# Fitting a minibinder to a DUF2147 domain

The target was a DUF2147 domain-containing protein from Hyphomicrobiales bacteria. Its binding site consisted mainly of β-strands, with contributions from loops and a little helix.

Target sequence: MLKSTLAALTLIALATTAFAAEPYGVWRRPEDGTTFSFFRCGGGLCVKVKGVTDPADRKYIGAMVFSGATKTGPNVWEGRVKNLEDGQTYMGKITLNGANSVTLDGCVLGGAICKGESWTRAR

The binder was a 63-residue miniprotein that met this site with an N-terminal loop and its first and third helices.

Starting binder sequence: QRNHRHGIFFFSQRSVIEDLIEEIAERLGEEVVEETIRRVRASPDPSEEALARALYEVLQAAQ

Structure prediction before any mutation:
Amino acid sequence: MLKSTLAALTLIALATTAFAAEPYGVWRRPEDGTTFSFFRCGGGLCVKVKGVTDPADRKYIGAMVFSGATKTGPNVWEGRVKNLEDGQTYMGKITLNGANSVTLDGCVLGGAICKGESWTRAR
Amino acid sequence: QRNHRHGIFFFSQRSVIEDLIEEIAERLGEEVVEETIRRVRASPDPSEEALARALYEVLQAAQ
Repeated sequence: MLKSTLAALTLIALATTAFAAEPYGVWRRPEDGTTFSFFRCGGGLCVKVKGVTDPADRKYIGAMVFSGATKTGPNVWEGRVKNLEDGQTYMGKITLNGANSVTLDGCVLGGAICKGESWTRAR
Repeated sequence: QRNHRHGIFFFSQRSVIEDLIEEIAERLGEEVVEETIRRVRASPDPSEEALARALYEVLQAAQ
């Protein structure tokens, strides 16, 4: 009786640490509270606007920011990122820093100049 | 009044241009910024990408 209970607890702890490096789910931009859905699409990683805090930004809900970023490293995805305000696409990179931190970068001039910010997991 | 780079978007080419202008002004002077802008405006391709490239090249040459 007692032996079986201890084994189950050990397996649960190991399983939770294994899933801490997944990019999928909902992420929050700390600066303005905007949320983004990170999801699997066509063999890649997609990102769309899930929710906004400013009513003026409601028109962006459901719009794609990344469309099929491909994994290029253990915690790195690369693809095209779209600025929904100006409609331009750029080279972009998603770096998973840990279970609750991701960095998004956009780049110009063929990747010579990149800027980014970090988001926190909402769920 | 508030720029959209504080909204839901983390990146734009214009924000890169603004950063490059500020760095050139601090390190090399505002007159270098003004000359670079004039040069790009007079060029066959006065695009924002061409401006970003010209500003980047000015900083690279000053390294």

All structures and effects on binding described here were computed, and none was measured. Each trial made one mutation in the best design so far, called the reference, and was judged against it.

## Trial 1. D to Q at position 19

Once D was changed to Q at position 19, the binder was predicted to bind more loosely. In the first helix, D19 had formed a salt bridge with target K115. Glutamine can hydrogen-bond but has no negative charge to pair with lysine. That loss was a plausible cause, although the variant could not be placed reliably enough to show its contacts. The starting design remained the reference.

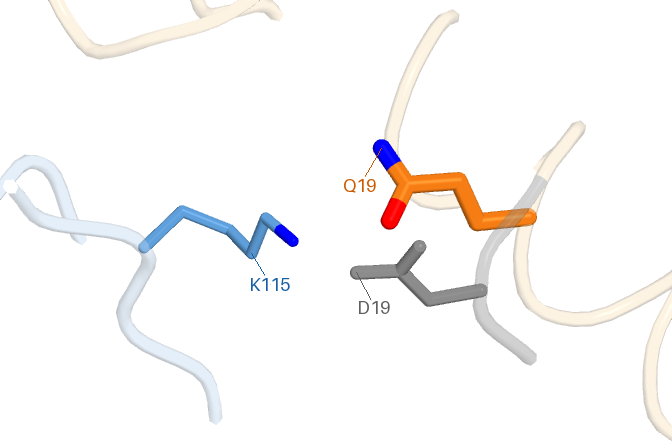
D to Q at position 19 beside target K115, with the old side chain in gray, the new one in orange and the target in blue. In every panel, a dashed line is a polar contact in that particular model; the text follows the consensus of the predictions, so the two can differ.

## Trial 2. F to S at position 9

The binder was next modified by F to S at position 9, and its predicted affinity rose. In the N-terminal loop, F9 had rested against target N83 and E85, polar partners for an aromatic ring. Serine hydrogen-bonded to both and to the backbone of target L84. The binder's backbone also gained hydrogen bonds, from S9 to target E85 and from I8 to target R29 and E85. A small hydroxyl side chain apparently suited this polar patch, and S9 entered the reference.

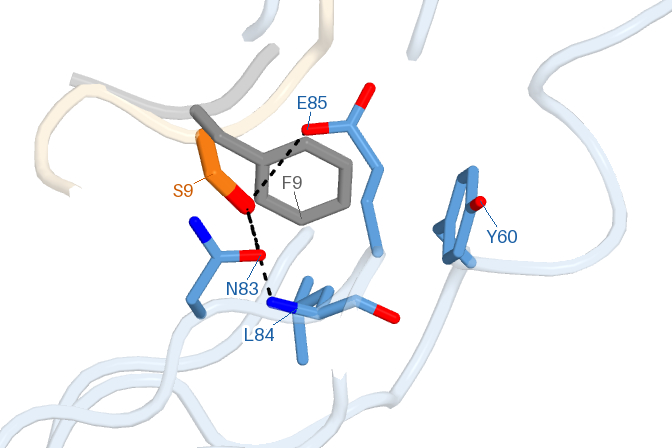
F to S at position 9, with target Y60, N83, L84 and E85.

## Trial 3. A to L at position 52

Introducing A to L at position 52 raised the computed affinity. From the third helix, alanine had only grazed target L109, whereas leucine reached both V108 and L109. The longer side chain probably buried more of this hydrophobic surface. L52 was carried forward with S9.

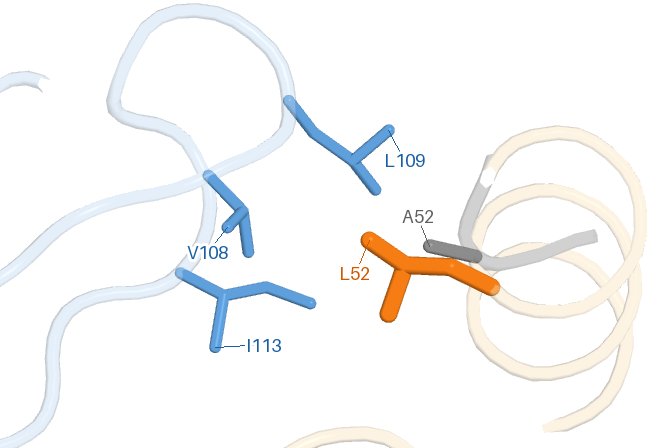
A to L at position 52, with target V108, L109 and I113.

## Trial 4. F to L at position 11

With F changed to L at position 11, the binder was expected to bind far more loosely. The ring of this loop residue had lain against target Y90, G106, C107, V108 and K115. Leucine kept the backbone hydrogen bond to target N83 but no longer reached V108, and binder I8 lost its contacts with target R29, T34 and D57. Hydrophobicity alone seemed insufficient without the ring's size and shape. F11 was retained.

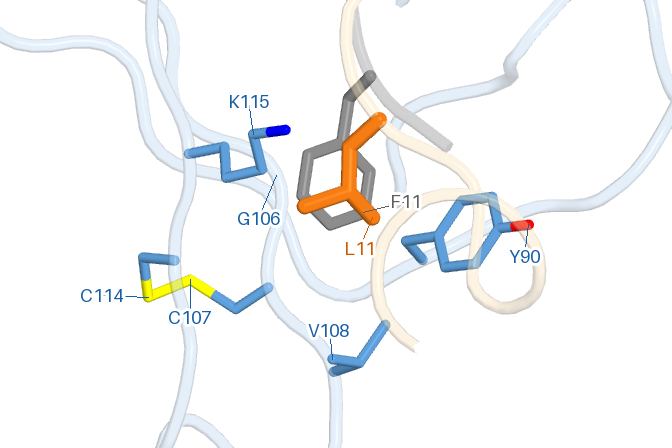
F to L at position 11, with target Y90, G106, C107, V108, C114 and K115.

## Trial 5. F to M at position 11

The same site was modified by F to M at position 11, and predicted affinity fell, though less than with leucine. Methionine reached target V108 but lost K115. Binder F10 also parted from target W119, and binder Q13 from target V108. A long, flexible chain may have imitated the ring better than a branched one, but F11 stayed.

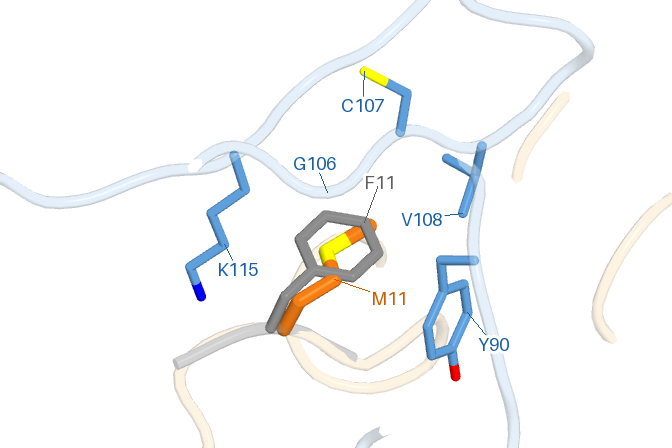
F to M at position 11, with target Y90, G106, C107, V108 and K115.

## Trial 6. F to N at position 10

Introducing F to N at position 10 left the modelled affinity about the same. In the loop, F10 had nestled among target V81, L104, D105, E117 and W119. Asparagine exchanged this packing for hydrogen bonds to target E31 and E117. Binder H6 also gained a bond to E31, while binder I8 and S9 lost contact with target T34 and R29, respectively. The new polar contacts may have offset the losses. Without a clear gain, the reference kept F10.

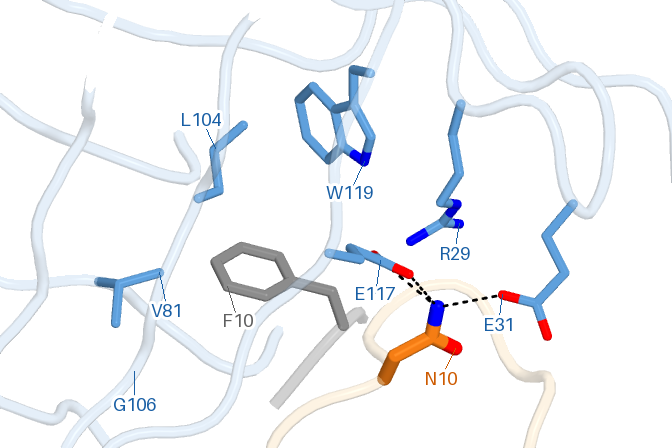
F to N at position 10, with target residues including E31, V81, L104, E117 and W119.

## Trial 7. Y to P at position 56

Once Y was changed to P at position 56, predicted binding weakened. Tyrosine had covered target L109, A112 and I113, whereas proline only brushed I113, and binder V16 lost its contact with that residue. Proline lacks an amide hydrogen, so besides offering less surface it may have distorted the third helix. Y56 was kept.

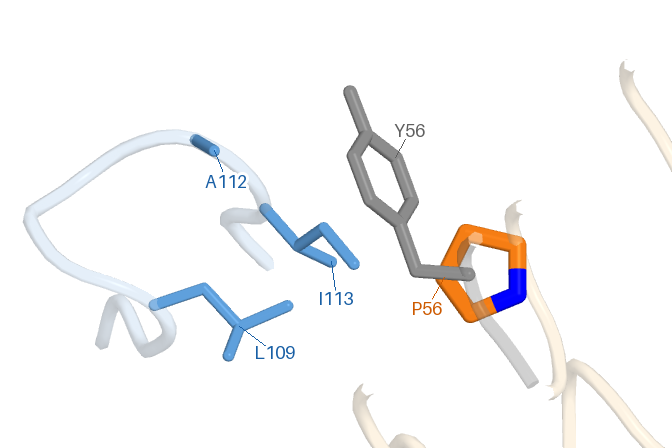
Y to P at position 56, with target L109, A112 and I113.

## Trial 8. L to K at position 52

The binder was altered by L to K at position 52, and its computed affinity fell sharply. No trustworthy bound arrangement emerged. Leucine had sat against target V108 and L109, which offered no partner for a charged amine, so burying lysine there was probably costly. L52 remained.

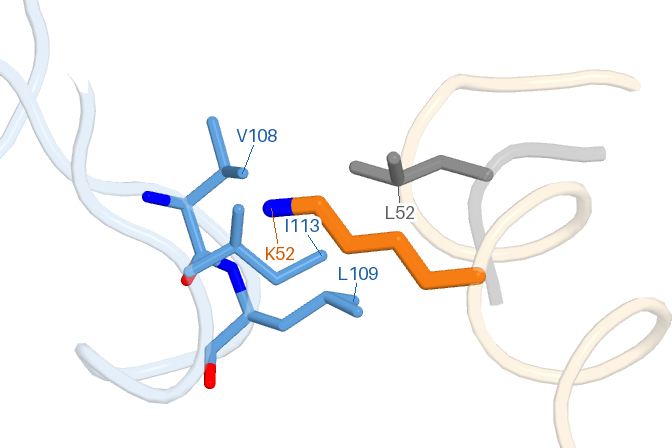
L to K at position 52, overlaid on the earlier design's pose, with target V108, L109 and I113.

## Trial 9. F to L at position 10

Introducing F to L at position 10 greatly lowered the predicted affinity. Leucine still touched target L104 and W119, but traded V81, D105 and E117 for R29 and V65. Binder I8 lost its backbone bonds to target R29 and E85 and its packing against T34. Because asparagine had been tolerated, losing the ring could not be the whole explanation. Leucine perhaps supplied neither the ring's fit nor compensating hydrogen bonds, and the mutation was dropped.

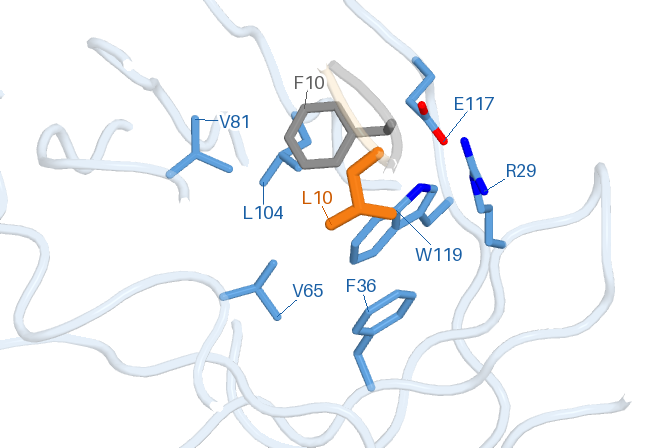
F to L at position 10, with target residues including R29, V65, V81, L104, E117 and W119.

## Trial 10. Q to H at position 13

With Q changed to H at position 13, in the first helix, modelled binding became much weaker. Histidine preserved glutamine's backbone bond to target Y90 and its packing against Y90 and V108, and added a hydrogen bond to target Q88. However, binder I8 lost its bond to target R29 and its packing against E85, and binder S15 lost its bond to target K115. These distant losses may have contributed, but the local contacts did not explain so large a drop. Q13 stayed.

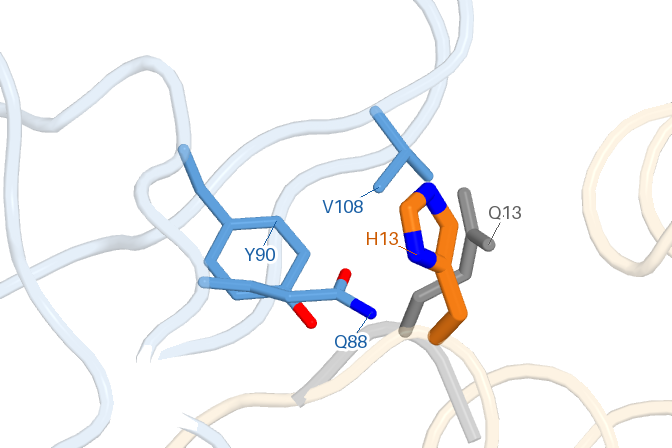
Q to H at position 13, with target Q88, Y90 and V108.

## Trial 11. L to Y at position 52

The binder was modified by L to Y at position 52, and its expected affinity dropped steeply. Leucine had fitted against target V108 and L109, but the tyrosine variant's placement was uncertain. Taken with alanine and lysine, this suggested a space suited to a medium-sized aliphatic group, where a rigid ring with a polar tip fitted poorly. The reference was unchanged.

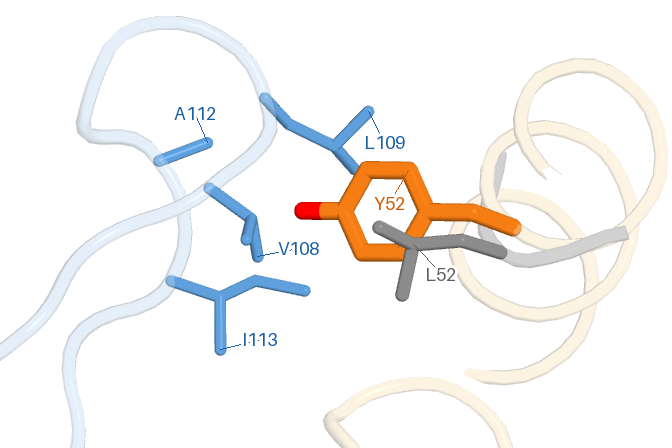
L to Y at position 52, overlaid on the earlier design's pose, with target V108, L109, A112 and I113.

## Trial 12. V to E at position 16

Introducing V to E at position 16 lowered the computed affinity by a large margin. From the first helix, valine had contacted target V108 and I113. The variant gave no dependable model of the complex, but a carboxylate facing these nonpolar residues would probably have shed water without gaining a partner. V16 was retained.

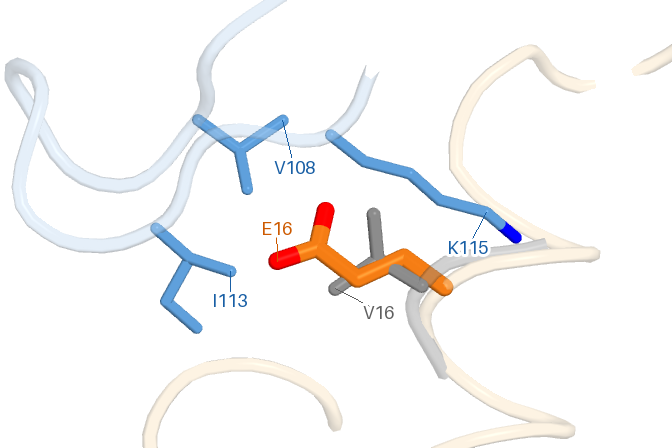
V to E at position 16, overlaid on the earlier design's pose, with target V108, I113 and K115.

## Trial 13. F to D at position 11

Once F was changed to D at position 11, the binder was predicted to bind far more loosely, and its new contacts could not be assigned with confidence. Short, charged aspartate was presumably unable to replace the ring's broad packing around target Y90 and V108, even with K115 nearby. F11 again stayed.

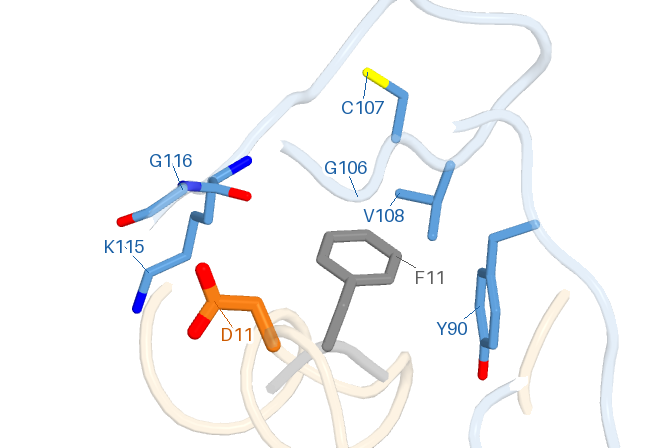
F to D at position 11, with target Y90, G106, C107, V108, K115 and G116.

## Trial 14. G to K at position 7

The binder was altered by G to K at position 7, and its predicted affinity rose. This loop residue made the same backbone hydrogen bond to target R29 before and after. Meanwhile, binder I8 stopped packing against target E85, and binder S9 lost its backbone bond to target R29. The contacts thus did not explain the gain, although replacing flexible glycine may have steadied the loop. K7 joined S9 and L52 in the reference.

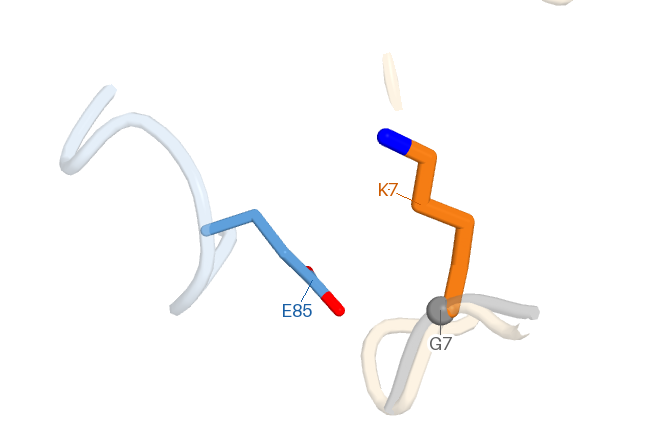
G to K at position 7, with target E85.

## Trial 15. S to G at position 9

Introducing S to G at position 9 lowered the modelled affinity. Serine had rested on target N83 and hydrogen-bonded to E85 and the L84 backbone. Glycine made only glancing contact with target R29, N83 and E85, while binder I8 regained packing with target E85 and lost T34. Since both phenylalanine and glycine fared worse, serine's advantage probably came from its hydroxyl more than from smallness alone. S9 was kept.

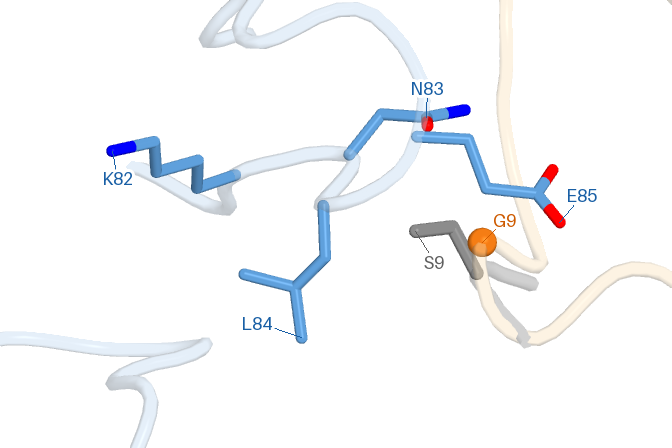
S to G at position 9, with target K82, N83, L84 and E85.

## Trial 16. S to D at position 15

With S changed to D at position 15, the binder was expected to bind about as before. In the first helix, serine had hydrogen-bonded to target K115. Aspartate scarcely reached that lysine and formed no salt bridge. Either the original bond mattered little, or longer-range attraction may have compensated. The reference kept S15.

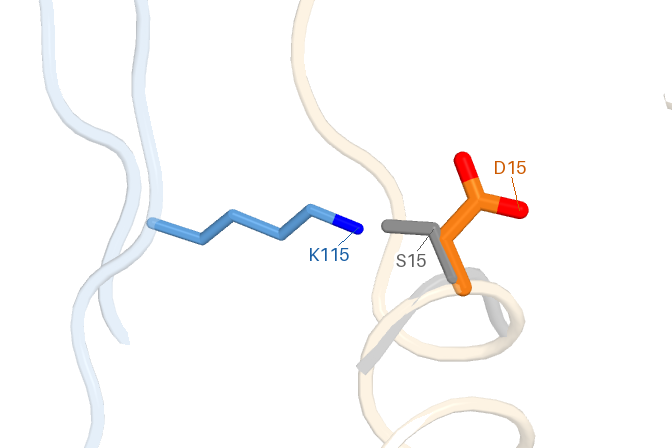
S to D at position 15, with target K115.

## The final design

The best design combined G to K at position 7, F to S at position 9 and A to L at position 52. It was predicted to bind far better than the starting design, and its interface was modelled with confidence.

Final binder sequence: QRNHRHKISFFSQRSVIEDLIEEIAERLGEEVVEETIRRVRASPDPSEEALLRALYEVLQAAQ

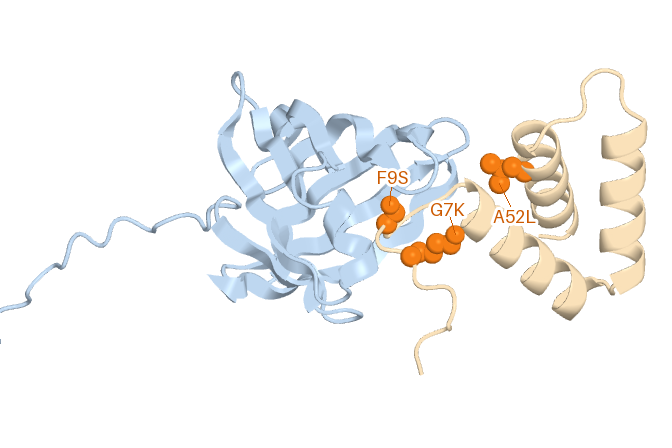
The whole final complex, with the target in pale blue, the binder in pale orange and the side chains that differ from the start as orange spheres.

## What this target wanted from a binder

In the binder's loop, the predictions favored serine at position 9, bonding to target L84 and E85, and phenylalanine at position 11, spread across the surface around target Y90 and V108. Position 10 accepted phenylalanine's packing or asparagine's hydrogen bonds, and lysine was preferred to glycine at position 7 for uncertain reasons. Binder I8 was never mutated, but it touched a broad stretch of the target, including T34, D57 and Y60.

In the helices, the predictions favored hydrophobic cover for target V108, L109 and I113, supplied by valine at binder position 16, leucine at 52 and tyrosine at 56. They also favored an acidic residue at 19, opposite target K115, and glutamine over histidine at 13, while position 15 tolerated serine or aspartate. The choices to avoid, by these predictions, were glutamate at 16, lysine or tyrosine at 52, proline at 56, glycine or phenylalanine at 9, leucine at 10, and aliphatic or acidic replacements for the ring at 11.